# Fitting a nanobody to proclavaminate amidinohydrolase

This site on proclavaminate amidinohydrolase from Alphaproteobacteria posed a mixed chemical problem: nonpolar helix and strand surfaces lay beside charged side chains and polar loops. A binder had to cover the former without stripping water from the latter and leaving them unpartnered.

Target sequence: MLGERYGYSNPMRRASEMPHVAGIVQVGMRSVGSARVAEIEAAQRYGSRLVTAREVHAQGVEAALRHIPDGARVVVTLDCDGLDPGIMPGVAARTPGGLTYSQTIDLIAGLGKRARIAGFDLVEYYPPADIDGLTAETASRLIVNAIGAIVRQD

Starting nanobody: QVQLVETGGGLVQAGGSLRLSCAASGNKSYVIILGWYRQAPGKQRELVAAIIGYKGPEYADSVQGRFTISRDNAKNAVYLQMNSLTPEDTAVYFCNAVVFPGRRLGGFRIYWGQGTQVTVSS

Structure prediction before any mutation:
Amino acid sequence: MLGERYGYSNPMRRASEMPHVAGIVQVGMRSVGSARVAEIEAAQRYGSRLVTAREVHAQGVEAALRHIPDGARVVVTLDCDGLDPGIMPGVAARTPGGLTYSQTIDLIAGLGKRARIAGFDLVEYYPPADIDGLTAETASRLIVNAIGAIVRQD
Amino acid sequence: QVQLVETGGGLVQAGGSLRLSCAASGNKSYVIILGWYRQAPGKQRELVAAIIGYKGPEYADSVQGRFTISRDNAKNAVYLQMNSLTPEDTAVYFCNAVVFPGRRLGGFRIYWGQGTQVTVSS
């Protein structure tokens, strides 16, 4: 799950109504789930973009990355329920056909090359549903990868 | 909320050893990852060693066989034993922790220490 959003130092009533409000790209959609967004610091609203898991399966991660302006400042919210439940069963509502581990790594790596990752959250982990710590292990590997991408940008 | 405190940095001659310590303090937390990163002048920060989940430790190729990461769960601490040091190991070393706050629906939190300087003289 991947999207774009940004915060602004000035108070705003409705972020989506201002020209400097972040665009939203949601990746891995195929049913219910709350993938949340990366933020774009500089610029125009790009509109909400929805990229399905099937589009990523067919086209690779460029299906999502092409919506991210070069040099954008992004906040990544990685929703555990956007990945396939075969590798992340520890979520409240499992939905088959999610993103693979490799696709998610490639997406993070591509973001690190195209944009500046200003924040990374991994969310929606539900430990009671986990199986033998599989979700925690997958999440741990993804987080190490994201940290690597972030620190290499400095 | 978790605070990371690094100790053990300093000046050492090539071929020598240092032990870095990182103590995690704050509210009780379920720690998922403990790791060490380093940043040399003019270079990107890089992973040195990490304990990921309950698996064994992982190391950067450049330190494999010379550095050992270990964990003391009772003290909520991680250690980096650095042997056979060379001038190329000169860097600021940062402690990193990834925690899950509890057993409810939620997210992971990433914390960094302030860094400790390691200088290896020839």

All structures here were predicted, and every verdict on binding was computed from their interfaces, not measured. Numbering runs sequentially along each chain, without an antibody scheme. Each design mutated the incumbent, the best nanobody so far.

## The CDR3 backbone

The first design combined Gly106Ser and Gly107Ser. Gly106 had made backbone hydrogen bonds with target Glu124 and Tyr125, while Gly107 grazed target Leu122 and Val123. When the pair was modeled, the complex was destabilized, and the incumbent stayed. No reliable pose emerged, so contacts could not explain the loss.

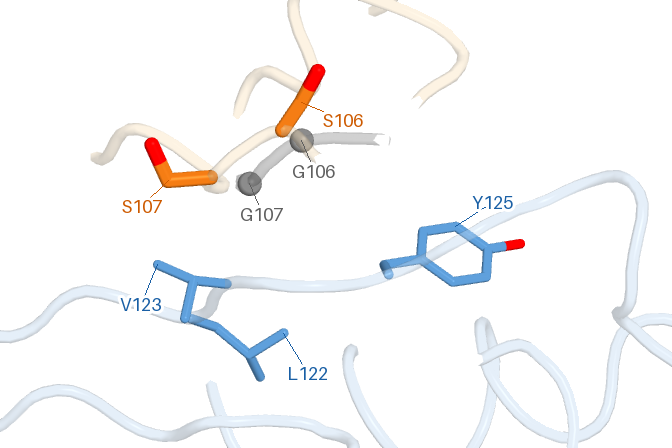
Gly106Ser and Gly107Ser, with old side chains gray, new ones orange, and target Leu122, Val123 and Tyr125 blue. In every panel, a dashed line is a polar contact in that particular model; the text goes by what most predictions agree on, which may be fewer bonds.

## CDR2 and the target helix

Tyr54Arg replaced a tyrosine with no steady partner. The prediction was an improvement on the incumbent, and the mutation was kept. Arg54 formed a salt bridge with target Asp132 and a hydrogen bond to its backbone, probably because the long, cationic side chain could reach both.

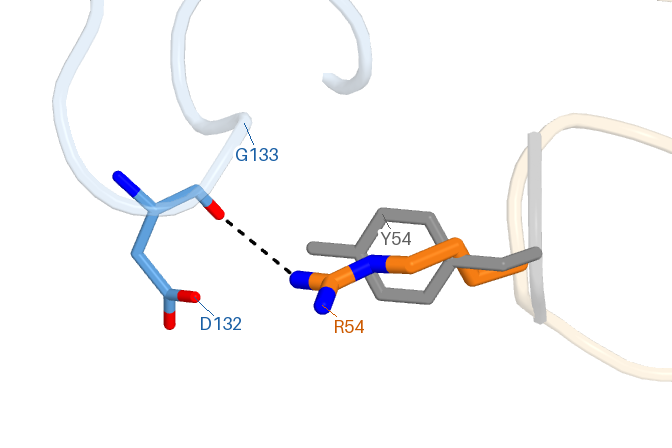
Tyr54Arg beside target Asp132 and Gly133.

Glu58Tyr changed the salt-bridge partner of target Arg141. Of the two nanobodies, the better predicted binder was the incumbent. Tyr58 hydrogen-bonded to that arginine, but a neutral hydroxyl was probably a poor substitute for a complementary charge. Binder Ile33 also lost target Ile143.

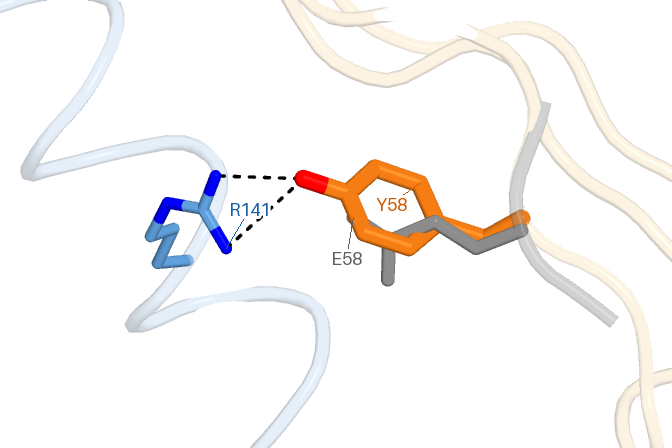
Glu58Tyr beside target Arg141.

Ile52Glu came with Arg104Gly in CDR3. Ile52 had rested against target Ser140, Arg141 and Val144, while Arg104 skimmed target Tyr125 through Pro127. When modeled, this complex was greatly destabilized. Glu52 held only target Ser140, with a hydrogen bond, and binder Ile32 and Ile33 lost helix contacts. Gly104 skimmed the same residues as before, so lost nonpolar packing around position 52 seemed the likelier cause, though neither mutation was isolated.

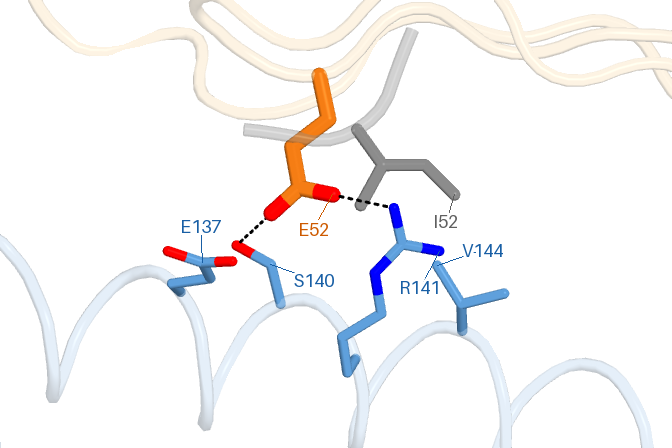
Ile52Glu among target Glu137, Ser140, Arg141 and Val144.

The next design paired Ile52Leu, at that same helix contact, with Ile33Val in CDR1, where isoleucine had touched target Ser140 and Ile143. Predicted binding improved, and both were carried forward. Val33 met target Ser140 and Val144, and Leu52 met target Arg141 and Val144. Binder Tyr30 and Ile32 gained target Ala136 and Ala139, respectively. Together, the reshaped nonpolar side chains may have let CDR1 settle more snugly.

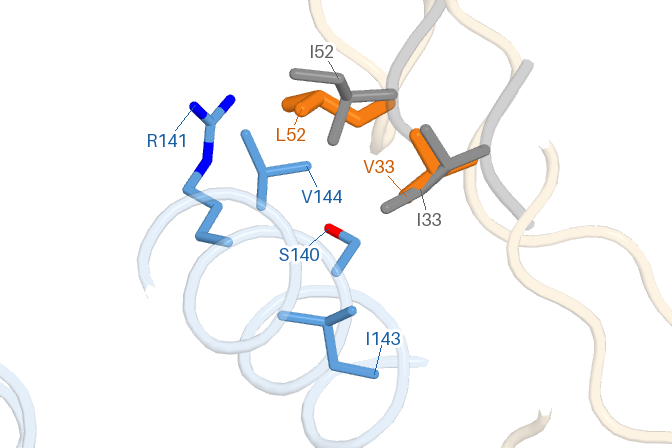
Ile33Val and Ile52Leu against target Ser140, Arg141, Ile143 and Val144.

## CDR3 along the target strand and loop

Gly107Ser alone altered the glycine that grazed target Leu122 and Val123. Neither nanobody was predicted to bind appreciably better, so the incumbent stayed. Ser107 leaned on target Val123, and binder Gln44 gained a hydrogen bond to the backbone of target Asp154. This tolerance suggested that Gly106Ser had been the trouble in the first design.

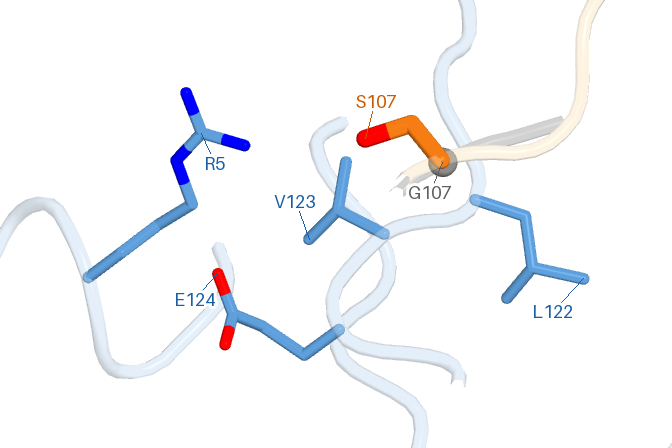
Gly107Ser near target Leu122, Val123 and Glu124.

Phe100Val and Leu105Val shrank two side chains: Phe100 had lain against target Tyr125 and Pro127, and Leu105 against target Glu124 and Tyr126. The modeled complex was destabilized. Val105 kept both partners, but Val100 lost the proline, and the recently gained contacts of binder Tyr30 and Ile32 disappeared. Shorter side chains probably covered the loop less fully, although their separate effects were unknown.

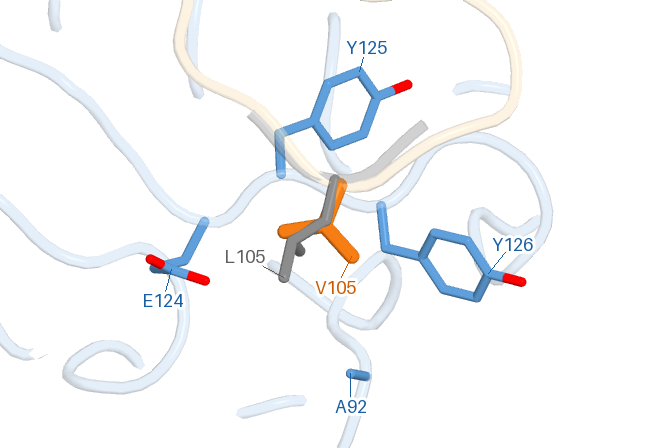
Leu105Val near target Glu124, Tyr125 and Tyr126.

Arg103Pro changed a residue that only brushed target Pro127 and Pro128. The computed result was a regression from the incumbent. Pro103 still brushed target Pro127, so contacts explained little; proline may have constrained CDR3 unfavorably.

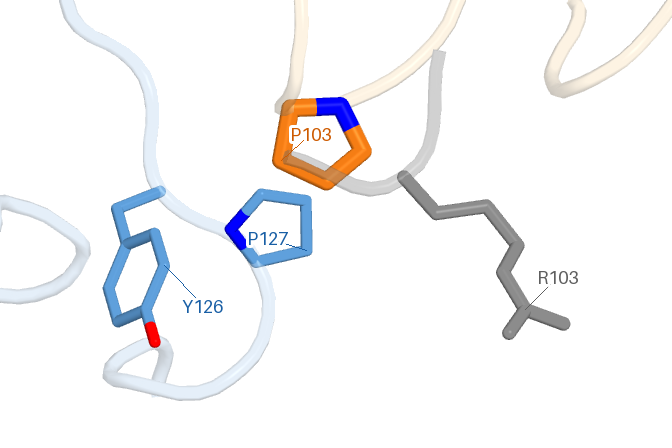
Arg103Pro near target Tyr126 and Pro127, with the old binder laid onto the new pose.

Leu105Gly removed the side chain lying against target Glu124 and Tyr126. The incumbent was by far the better predicted binder. The variant could not be placed with confidence, plausibly because glycine both gave up packing and loosened the loop.

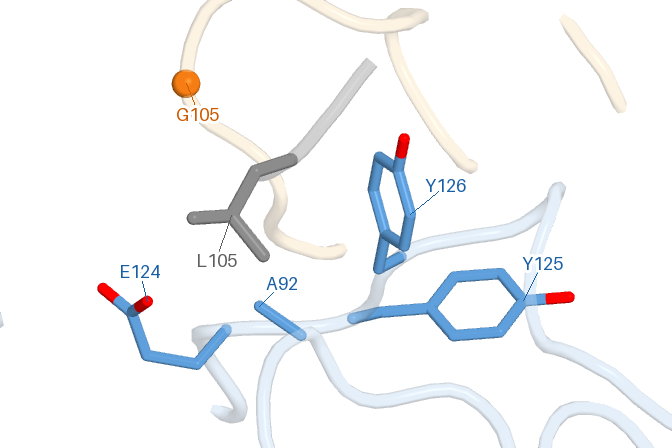
Leu105Gly laid onto the earlier design's pose, near target Glu124, Tyr125 and Tyr126.

Leu105Phe enlarged that same side chain. When it was modeled, the complex was essentially unaffected, and leucine stayed. Phe105 kept target Glu124 and Tyr126, suggesting that leucine already supplied enough nonpolar bulk.

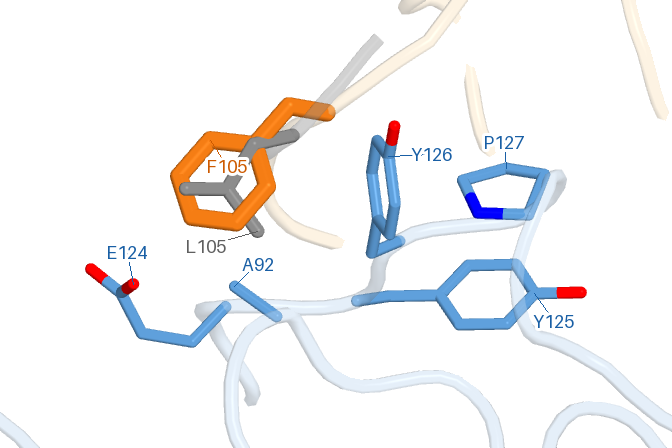
Leu105Phe beside target Glu124 through Pro127.

## The interface rim and the binding loops

Lys55Arg changed a CDR2 residue in slight contact with target Arg141. The prediction showed no real change, and lysine was retained. Arg55 sat near that like-charged arginine, apparently offering no advantage.

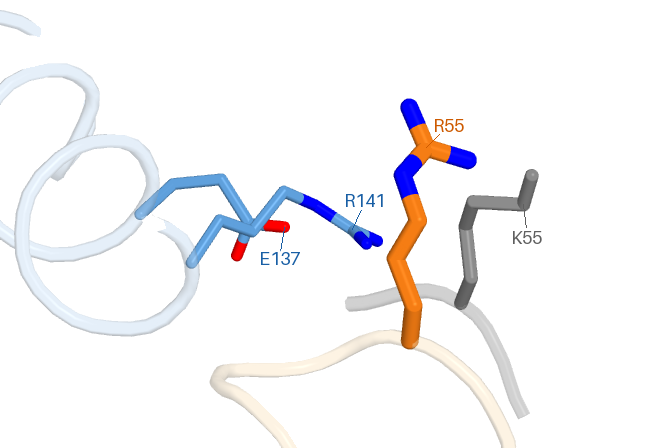
Lys55Arg near target Glu137 and Arg141.

Tyr30Gln and Arg103His altered, respectively, a contact with target Ala136 and a light touch on target Pro127 and Pro128. Of the two nanobodies, the incumbent was predicted to bind far better. Neither new residue found a steady partner, and binder Ile32 lost target Ala139. Weaker CDR1 packing, a disturbed CDR3, or both could have been responsible.

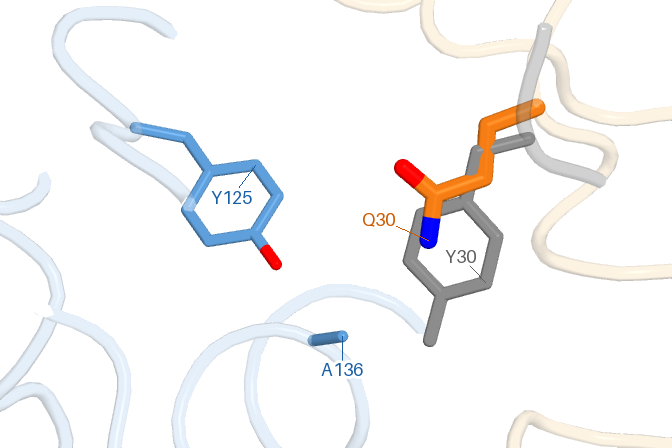
Tyr30Gln near target Tyr125 and Ala136.

Ile32Gln accompanied Gly106Ile. Ile32 had covered target Ala139 and Ser140, while Gly106 bonded to the target backbone. The modeled complex was strongly destabilized, with no trustworthy pose. Polarity against the helix or crowding at the backbone pairing might each have contributed.

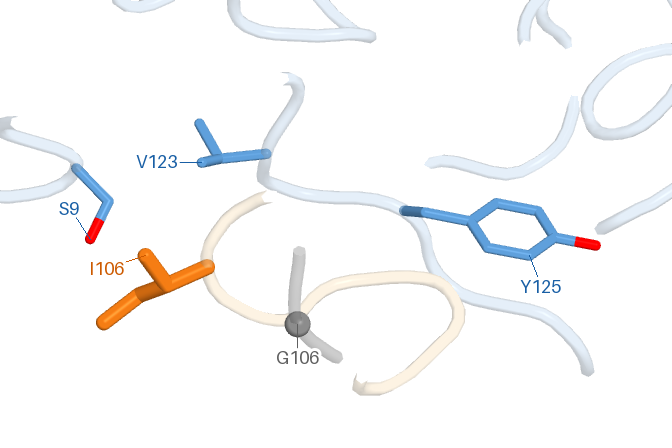
Gly106Ile laid onto the earlier design's pose, near target Ser9, Val123 and Tyr125.

Leu105Gly and Gly106Ser changed neighbors that held target Glu124 through Tyr126 by packing and backbone bonds. This was a large predicted regression. Both new residues merely grazed the target, the backbone bonds at position 106 vanished, and binder Phe108 lost target Ala139. The segment had apparently lost its grip, consistent with the effect of Leu105Gly alone.

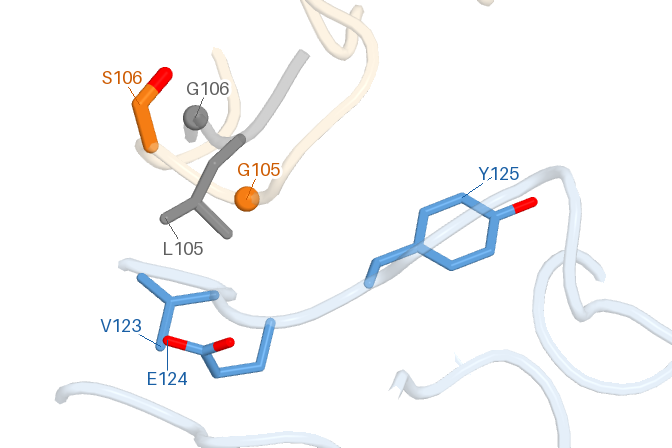
Leu105Gly and Gly106Ser near target Val123, Glu124 and Tyr125, with the old binder laid onto the new pose.

Pro57Ile replaced a CDR2 proline that had no lasting target contact. The better predicted binder was the incumbent. Ile57 scarcely reached target Arg141, yet contacts shifted widely: binder Phe100, for example, traded target Pro127 for Leu122, and binder Arg45 lost target Val151. The proline may have mattered indirectly, by shaping CDR2.

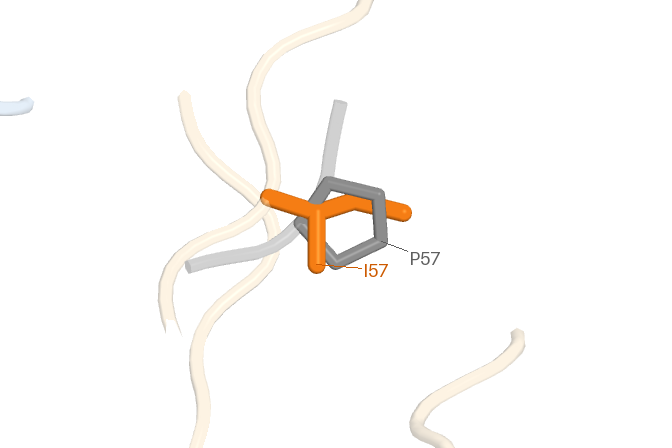
Pro57Ile, with the old binder laid onto the new pose and no target residue close enough to draw.

Gly53Phe was combined with Phe100Tyr. Gly53 had skimmed target Glu137 and Ser140, while Phe100 lay against target Tyr125 and Pro127. When modeled, the complex was stabilized, and this design became the incumbent. Phe53 covered target Gly133, Ala136 and Glu137, and Tyr100 kept the old ring's partners. Binder Lys55 gained a salt bridge with target Glu137, while binder Tyr30 lost target Ala136. Filling space beside the helix was a plausible explanation, but the gain belonged to the pair.

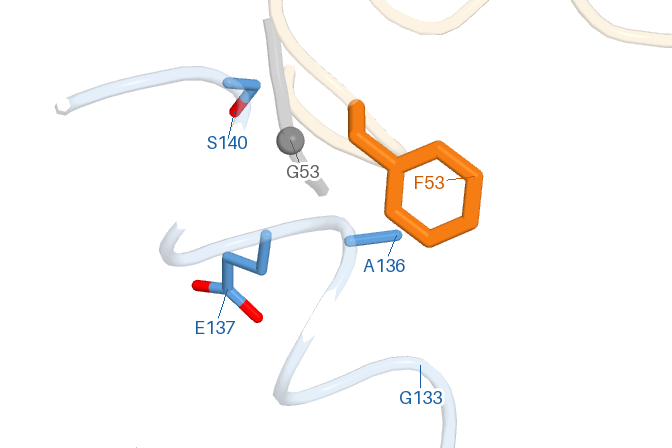
Gly53Phe against target Gly133, Ala136, Glu137 and Ser140.

## Where the target strand meets the helix

Gly106Pro and Gly107Glu replaced the glycines running along target Leu122 through Tyr125. Predicted binding fell below the incumbent's. Pro106 kept the backbone bond to target Glu124 but not Tyr125, and binder Leu105 lost its packing. Glu107 touched target Val123 but approached the like-charged target Asp121. Proline's missing amide hydrogen and charge repulsion were both possible causes.

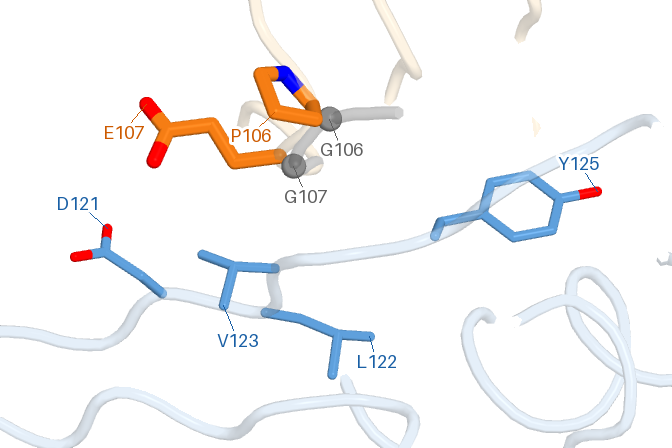
Gly106Pro and Gly107Glu near target Asp121, Leu122, Val123 and Tyr125.

Phe108Tyr added a hydroxyl to a ring nestled among target Leu122, Tyr125, Ala139 and Ile143; its backbone had also bonded to that of Leu122. The incumbent was much the better predicted binder. No dependable pose remained, perhaps because this largely nonpolar pocket offered the hydroxyl neither room nor a partner.

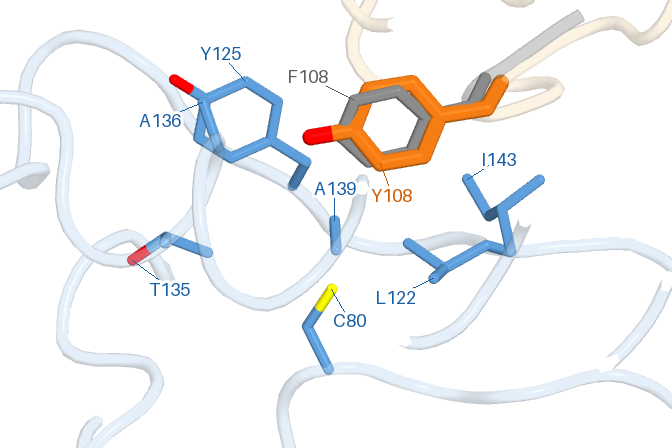
Phe108Tyr among target Cys80, Leu122, Tyr125, Ala139 and Ile143.

## The whole interface

The best design carried Ile33Val, Ile52Leu, Gly53Phe, Tyr54Arg and Phe100Tyr. It had a confidently modeled interface and was predicted to bind far better than the start.

Final sequence: QVQLVETGGGLVQAGGSLRLSCAASGNKSYVIVLGWYRQAPGKQRELVAAILFRKGPEYADSVQGRFTISRDNAKNAVYLQMNSLTPEDTAVYFCNAVVYPGRRLGGFRIYWGQGTQVTVSS

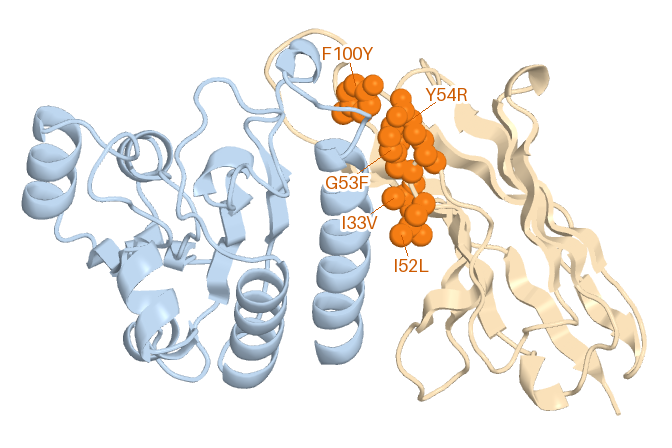
The final complex, with the target pale blue, the binder pale orange, and side chains that differ from the start as orange spheres.

Along the target strand and loop, the predictions favored a CDR3 with Gly106 for backbone pairing, Phe108 in the pocket, leucine or phenylalanine at 105, and an aromatic ring at 100. Against the target helix, they favored nonpolar binder residues at 32, 33, 52 and 53, supported by Tyr37, Val98, Ile110 and Trp112. Around this packing they favored complementary charges, pairing binder Arg54, Lys55 and Glu58 with target Asp132, Glu137 and Arg141, respectively.

The predictions disfavored a hydroxyl on the binder's ring at 108, glycine at 105, tyrosine at 58, and the tested replacements of Pro57 and Arg103, despite their sparse contacts. On the less certain evidence of paired mutations, they also argued against any side chain at 106 and against polar residues at 32 or 52.